# Side-chain substitutions in a nanobody directed at a CARD domain-containing protein

The target is a CARD domain-containing protein from Rhabditidae.

Target sequence: MAVSCSQAVADIRATQAQHLDSLRPTLHGLNIKDIVPILVARNVLKSYEMGAVYSKDSIEAQVDVLIALLKTKSHWIGPLTDALIRNGQAPVAKKLLELQANA

Starting nanobody sequence, numbered sequentially rather than by an antibody scheme: QVQLVQSGGGLVQAGGSLRLSCAASVRLSDIAAMGWYRQAPGKQRELVADINFVGIPEYADSGKGRFTISRDNAKNTVYLQMNRLKPEDTAVYYCHALALSAKLGTAWGQGTQVTVSS

Co-folded model of the target and the binder:
């Protein structure tokens, strides 16, 4: 609470980026083809950004681009959690929520 | 680690324009997002604009429609064009970068004063 609001905003985005780095091995195991369109529909990503993800020729590389894009967004945890659950990936969504709670 | 060198700023009459520049010591392809925050006296530092590695910008409401962020990958530089400046835009503007690598982390520029006289 003693930290300025602008400093707290920057810390939040950096902390959330660390969650993505921790989750990377788990995310590499997913086919994200049905997750990314939900993130576009929820206004987390633009269609051009979805194109950048799909421009990669492996699932692992696509996941790495998705992670890099999410690091640049201020509101992705809720939408990603929802997309994971909707696509039968509740254990991954649980892991994400556990990382957030332990932060 | 990542060094950010700012240029631009200064004193300008209300209604005028300024362009801020920020050069990175690494290629922009190693930076997830780069842009500016500003801090007025007695106020909290707030986001103004940033642009991510695929070229998608984000703007705070305070400058939307008046400010344009862009990048030049060849020069490792990001620019903020500020038009129709108002006295309320008076602040210290800080360049900020979030690196793709966790090891490089985040970086701030030295800050530049923008003063808009009425």
């Amino acid at each position: 609470m003693a930290v300025s609001c602008s400093q707290a905003v920057a810390d939040i985005r950096a902390t959330q980026a660390q969650h993505l780095d921790s989750l990377r091995p788990t995310l590499h195991g997913l086919n994200i083809k049905d997750i990314v369109p939900i993130l576009v529909a929820r206004n987390v990503l633009k269609s051009y950004e979805m194109g950048a993800v799909y421009s990669k020729d492996s699932i692992e590389a696509q996941v790495d681009v998705l992670i890099a894009l999410l690091k640049t967004k201020s509101h992705w945890i809720g939408p990603l959690t929802d997309a994971l659950i909707r696509n039968g990936q509740a254990p991954v969504a649980k892991k994400l929520l556990e990382l957030q709670a332990n932060a | 680690q990542v060094q950010l060198v700012q240029s631009g700023g200064g004193l300008v009459q209300a209604g005028g324009s300024l362009r801020l520049s920020c050069a990175a010591s690494v290629r922009l392809s190693d930076i997830a997002a780069m842009g500016w925050y500003r801090q007025a006296p007695g106020k909290q530092r707030e986001l103004v604009a940033d642009i991510n590695f695929v070229g998608i910008p984000e703007y705070a409401d305070s400058g939307k429609g008046r400010f344009t962020i862009s990048r030049d990958n060849a020069k490792n530089t990001v620019y903020l064009q500020m038009n129709r400046l108002k006295p309320e835009d008076t602040a210290v503007y800080y360049c900020h970068a979030l690196a793709l690598s966790a090891k490089l982390g985040t970086a701030w520029g030295q800050g530049t004063q923008v003063t808009v006289s009425s």

All the structures and binding effects described here come from computation, not from measurement.

1. L98Y, in the nanobody's CDR3, is predicted to weaken binding greatly. The original Leu98 only grazes target Arg13 and Lys71, and with tyrosine in its place the complex cannot be modelled reliably. Such light contact does little to explain the loss, although the longer, rigid ring may need more room than the site offers. The starting nanobody remains the best design so far.

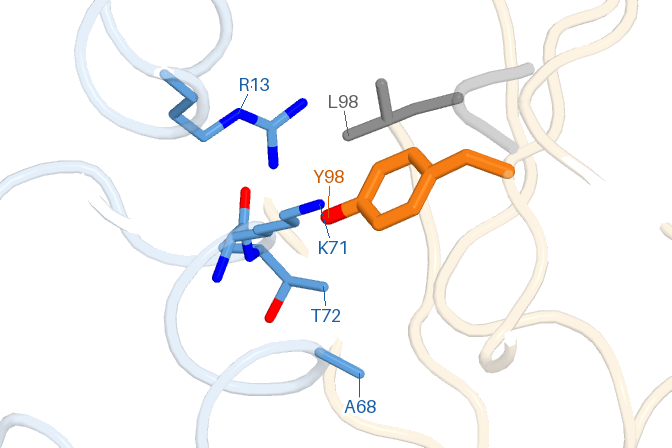
L98Y is shown with target Arg13, Ala68, Lys71 and Thr72, with the old side chain in gray, the new one in orange and the target's residues in blue. Dashes in these pictures mark polar contacts in a single prediction; the discussion ignores those that don't recur across predictions.

2. E58W, in CDR2, ranks far lower than the starting design. The nanobody's Glu58 lies at the fringe of the interface, just reaching target Thr72 and Lys73, and the tryptophan mutant finds no dependable docking position. Losing a negative charge near a lysine could matter, but the contacts are too faint to establish a cause.

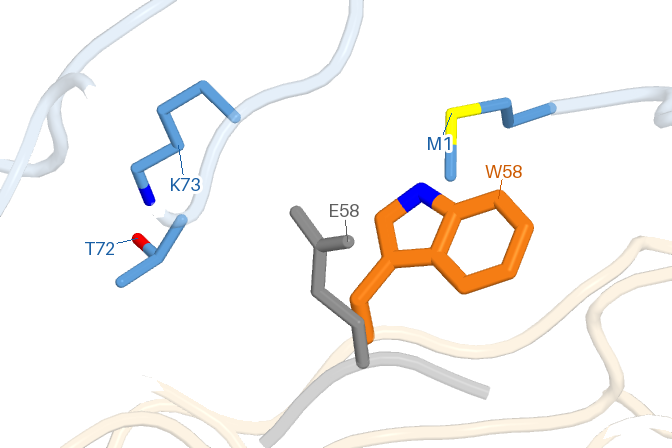
Nanobody substitution E58W appears beside target Met1, Thr72 and Lys73.

3. The calculation strongly disfavors L100F. Leu100, in CDR3, rests against target Ala68 and forms a backbone hydrogen bond with target Lys71, whereas the phenylalanine mutant has no clear binding mode. Both side chains are hydrophobic, so shape is the likelier problem: a broad ring may keep the loop from settling against this helix.

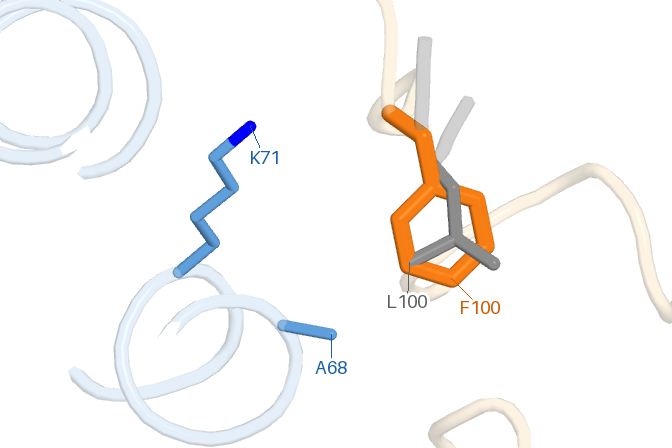
L100F is drawn with target Ala68 and Lys71.

4. V54W is predicted to impair binding severely. Val54 of CDR2 nestles against target Tyr48, Glu49 and Leu69, and no trustworthy complex emerges once it becomes tryptophan. A site that a small valine already fills probably cannot take a double ring without displacing the loop.

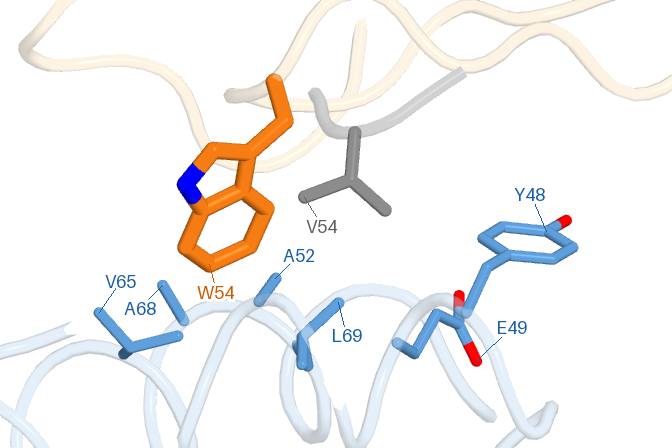
V54W is shown among target Tyr48, Glu49, Ala52, Val65, Ala68 and Leu69.

5. A32G, in CDR1, leaves the ranking essentially unchanged. The nanobody's Ala32 brushes target Ala68 and Thr72, and glycine keeps only the light contact with Thr72. The methyl group appears to contribute little, but removing it brings no advantage, so the substitution is not carried forward.

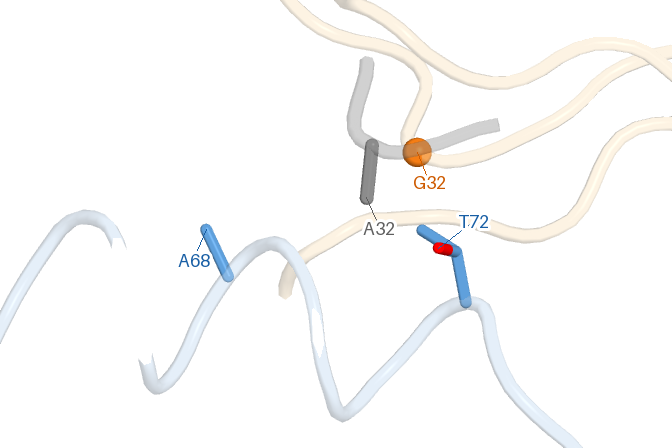
A32G appears next to target Ala68 and Thr72.

6. With N52R, the nanobody ranks much worse. Its Asn52, in CDR2, lies against target Thr72 and hydrogen-bonds to both that residue and target Glu49. Arginine could in principle pair with the glutamate, yet the mutant cannot be placed on the target with any certainty. The site probably depends on the reach and geometry of the short amide, which a long, charged side chain cannot reproduce.

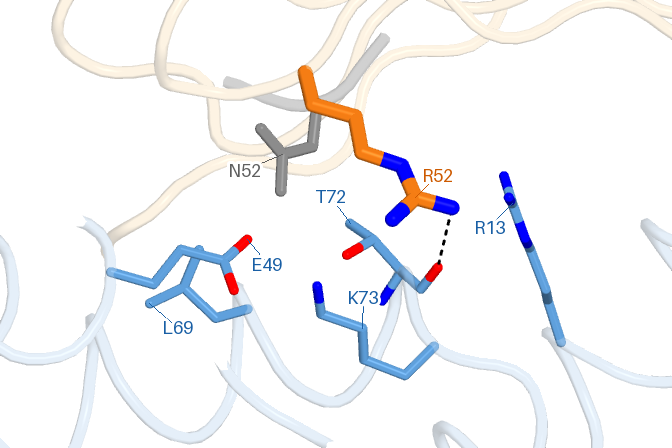
N52R is drawn with target Arg13, Glu49, Leu69, Thr72 and Lys73.

7. E58L is strongly disfavored by the calculation. The marginal contacts of the nanobody's Glu58 with target Thr72 and Lys73 again give way to an ill-defined complex. Leucine is much smaller than tryptophan, so bulk alone is an unlikely explanation. Both substitutions replace a carboxylate with a hydrophobic group, which suggests that charge or polarity matters here, though the contacts do not show how.

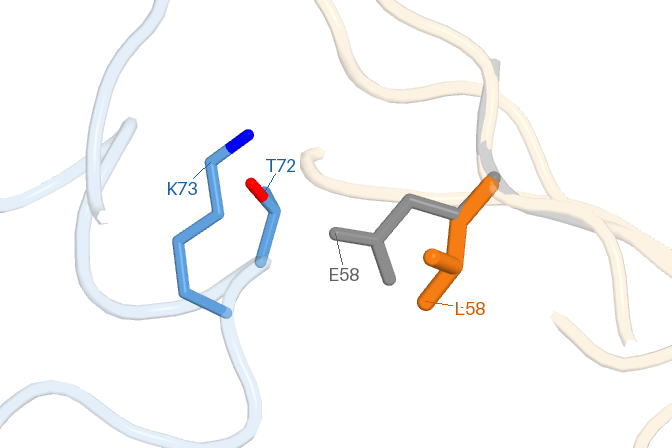
E58L, laid onto the earlier design's pose, is shown with target Thr72 and Lys73.

8. F53A is predicted to weaken binding sharply. The ring of Phe53, in CDR2, covers target Ala68 and Leu69, a nonpolar patch on a helix. Alanine removes the ring, and the mutant has no reliable bound arrangement. Burial of this patch is probably one of the interactions that hold the nanobody in place.

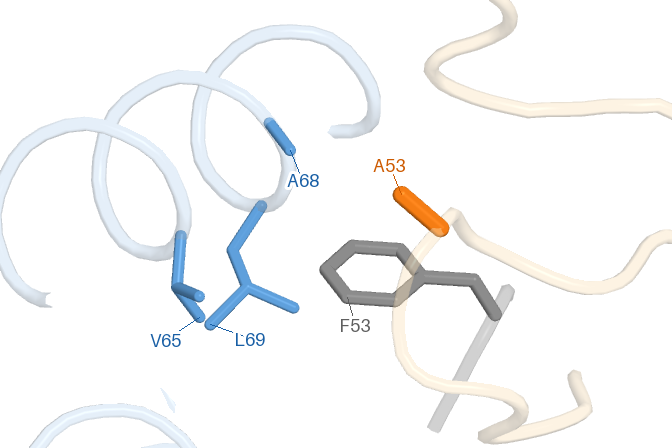
F53A appears with target Val65, Ala68 and Leu69.

9. F53Y also ranks far below the starting design. Tyrosine keeps the ring that the nanobody's Phe53 lays against target Ala68 and Leu69, but the modelled complex still becomes uncertain. The only addition is a hydroxyl group, which may be crowded or may be buried without a hydrogen-bonding partner. Aromatic character alone does not seem to be enough.

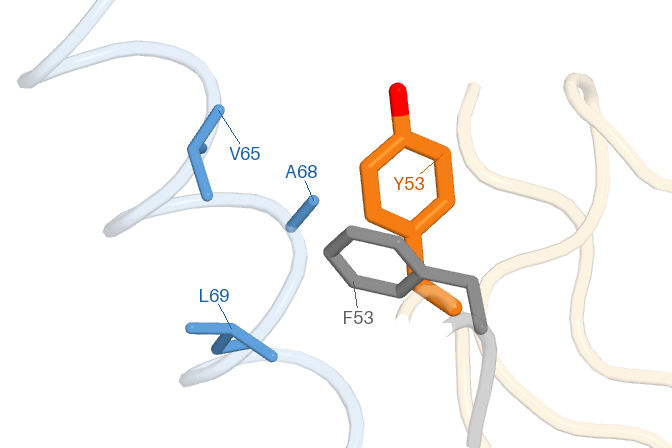
F53Y is shown beside target Val65, Ala68 and Leu69.

10. A large loss of binding is predicted for A33K. Ala33 of CDR1 sits directly against target Thr72, and the lysine mutant yields no convincing complex. Lysine probably lacks room where a methyl group already meets the target, and it would bring positive charge close to target Arg13 and Lys71.

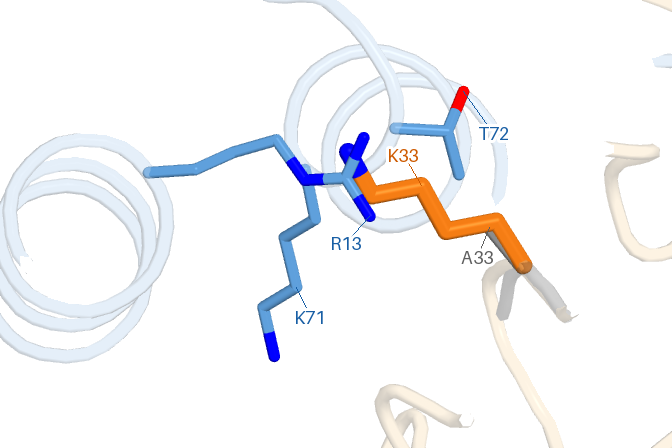
A33K, laid onto the earlier design's pose, is drawn with target Arg13, Lys71 and Thr72.

11. I56T, in CDR2, is predicted to strengthen binding. The nanobody's Ile56 leans on target Tyr48 and Glu49 without hydrogen-bonding to either. Thr56 keeps these contacts, forms hydrogen bonds to both residues, and also touches target Lys46 in the adjoining loop. Threonine is β-branched like isoleucine but carries a hydroxyl, so it probably suits this polar surface while preserving the fit. The mutant becomes the best design so far, and the next substitutions are made on it.

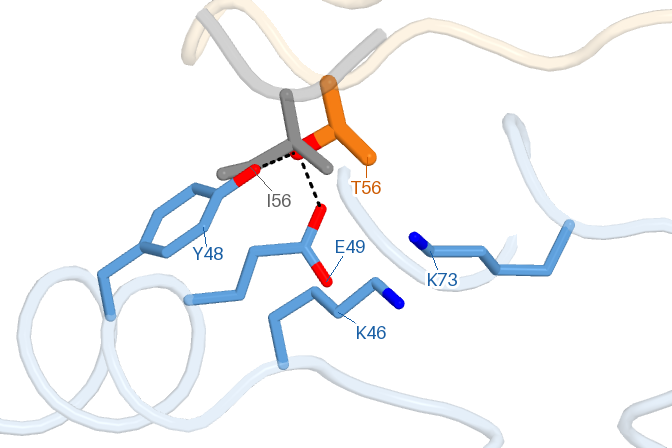
I56T is shown with target Lys46, Tyr48, Glu49 and Lys73.

12. V54I ranks lower than the I56T design. In this background, the nanobody's Val54 contacts target Glu49 and Leu69, and isoleucine extends to target Tyr48 as well. Elsewhere, framework Arg45 gains a backbone hydrogen bond to target Ser6, but the nanobody's Asn52 loses its hydrogen bond to target Thr72. The extra carbon may shift CDR2 enough to cost more than the new contacts return, in keeping with the tight site suggested by V54W. Valine stays.

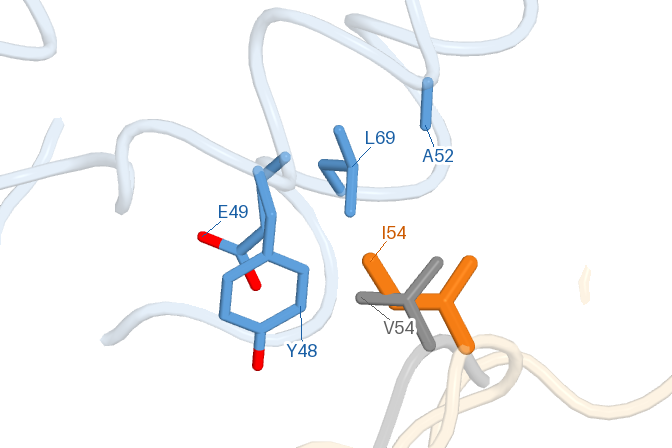
V54I appears among target Tyr48, Glu49, Ala52 and Leu69.

13. The calculation heavily disfavors F53I. Whereas the nanobody's Phe53 spans target Ala68 and Leu69, isoleucine reaches only Ala68. Its neighbors suffer too: Asn52 loses its hydrogen bond to target Thr72, and Val54 its contact with target Glu49. Together with the alanine and tyrosine mutants, this suggests that the site needs the particular shape of a plain phenyl ring, which may also help to seat the rest of CDR2.

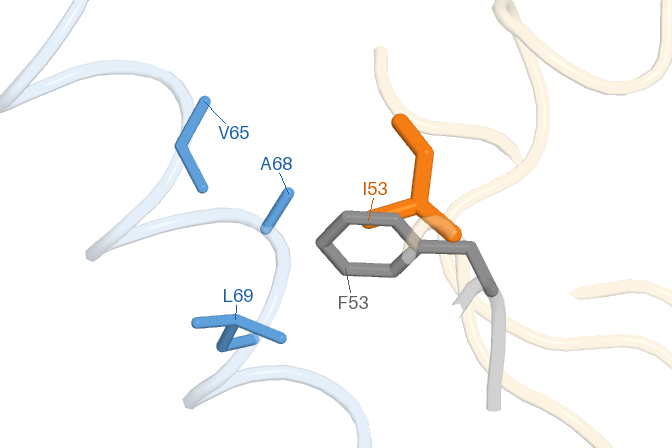
F53I is drawn with target Val65, Ala68 and Leu69.

14. V54N is predicted to impair binding greatly. The contacts of the nanobody's Val54 with target Glu49 and Leu69 are replaced by no well-defined interface. Asparagine is close to valine in size, but its polar amide is probably a poor partner for the leucine. With the tryptophan and isoleucine results, this points to a position that needs to be both compact and nonpolar.

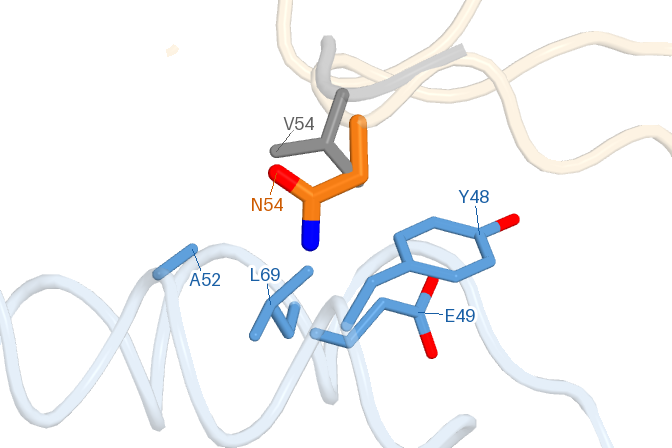
V54N, laid onto the earlier design's pose, is shown with target Tyr48, Glu49, Ala52 and Leu69.

15. F53Y, this time added to I56T, ranks far worse than the best design so far. The nanobody's Phe53 still lies on target Ala68 and Leu69 in the parent, and tyrosine again leaves the docking unresolved. The hydrogen bonds made by nearby Thr56 apparently cannot compensate for a hydroxyl on this ring.

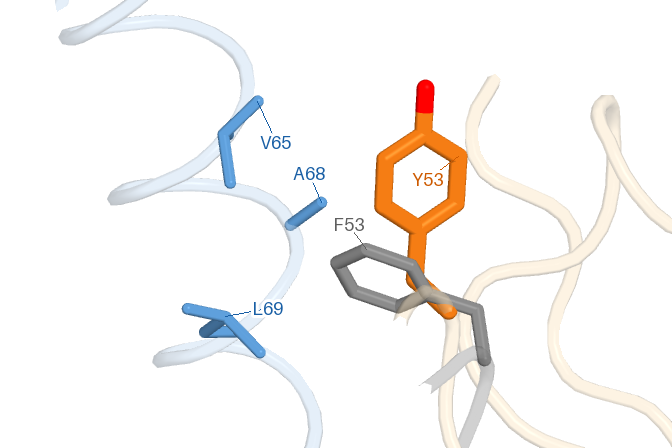
F53Y in the I56T background appears with target Val65, Ala68 and Leu69.

16. S101D, in CDR3, is predicted to improve binding. The nanobody's Ser101 has no consistent contact with the target, and Asp101 comes close to target Asp21, a pairing of like charges that would ordinarily be unfavorable. The new packing and bonding occur next door, where the nanobody's Ala102 now rests on target Ala17 and Gln18 and makes a backbone hydrogen bond with Asp21. The benefit is therefore probably indirect, with aspartate favoring a loop conformation that brings Ala102 onto the helix. I56T+S101D becomes the best design so far.

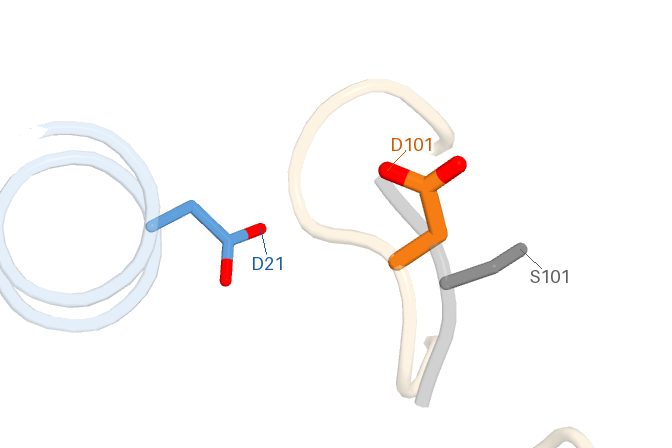
S101D is shown beside target Asp21.

17. N52S ranks much lower than I56T+S101D. Serine still touches target Thr72, but it makes neither of the hydrogen bonds that the nanobody's Asn52 forms with target Glu49 and Thr72. The nanobody's Val54 also loses contact with Glu49. Serine seems too short to bridge these partners, just as arginine seemed too long, so polarity is probably useful here only with the appropriate geometry.

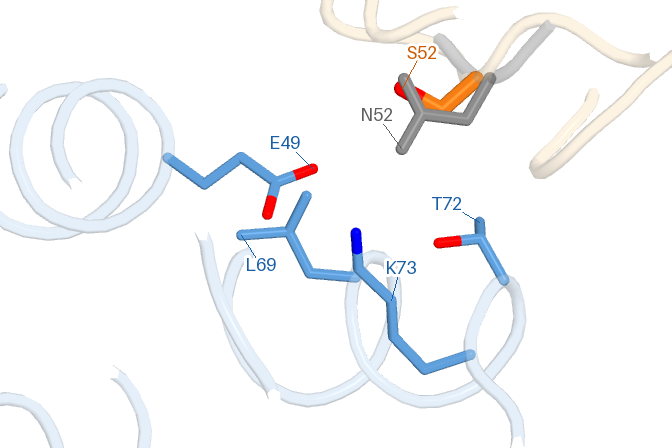
N52S is drawn with target Glu49, Leu69, Thr72 and Lys73.

18. L100I makes no appreciable difference to predicted binding. Like the nanobody's Leu100, isoleucine lies against target Ala68 and keeps the backbone hydrogen bond with target Lys71. The contrast with L100F suggests that this position accepts an aliphatic side chain of leucine's size, with either branching pattern, more readily than a ring. With nothing gained, leucine is retained.

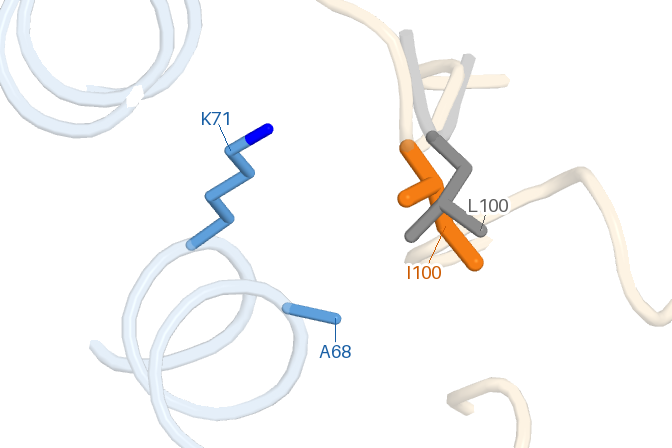
L100I appears with target Ala68 and Lys71.

The best design overall is I56T+S101D, which ranks far higher than the starting nanobody and has a confidently predicted interface.

Final nanobody sequence: QVQLVQSGGGLVQAGGSLRLSCAASVRLSDIAAMGWYRQAPGKQRELVADINFVGTPEYADSGKGRFTISRDNAKNTVYLQMNRLKPEDTAVYYCHALALDAKLGTAWGQGTQVTVSS

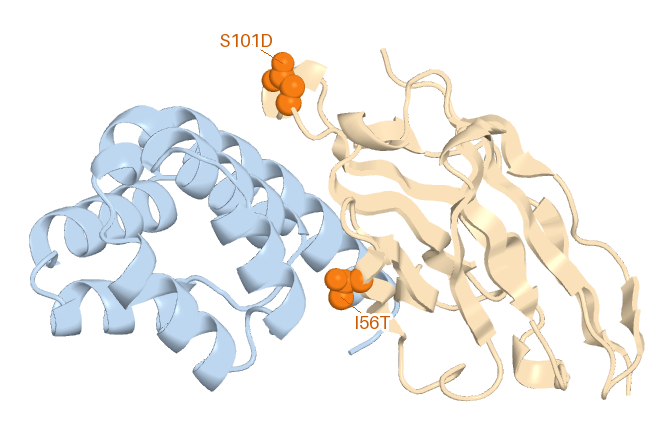
The whole final complex is shown with the target in pale blue, the nanobody in pale orange and the side chains that differ from the start as orange spheres.

Against this target, the predictions favor a closely fitted CDR2. The nanobody needs an asparagine at position 52 to bridge target Glu49 and Thr72, a phenylalanine at 53 to cover target Ala68, Leu69 and Thr72, and a compact, nonpolar valine at 54 against target Glu49 and Leu69. At position 56, beside target Lys46, Tyr48 and Glu49, a small hydrogen-bonding threonine is preferred to isoleucine. Glutamate is best kept at position 58 despite its slight contacts, as is a small residue at CDR1 position 33, against target Thr72.

In CDR3, the predictions favor leucine at position 98, which in the final model lies on target Ala14 and Lys71, and either leucine or isoleucine at 100, on target Ala68. Aspartate is favored over serine at 101, apparently because it helps the nanobody's Ala102 meet target Ala17, Gln18 and Asp21. The modelled interface also includes a salt bridge from the nanobody's Asp50 to target Arg13, and contacts of framework Tyr37 and Arg45 with target Ala10 and Gln7, respectively. These nanobody positions are not varied, so their preferences are untested.

The calculation argues against aromatic rings at nanobody positions 54, 98 and 100, long cationic side chains at 33 and 52, and hydrophobic replacements at 58. It also disfavors shortening Asn52, enlarging Val54 or making it polar, and trimming or hydroxylating Phe53. What it favors is keeping the snug nonpolar core intact while adding hydrogen bonds and loop contacts around its edges.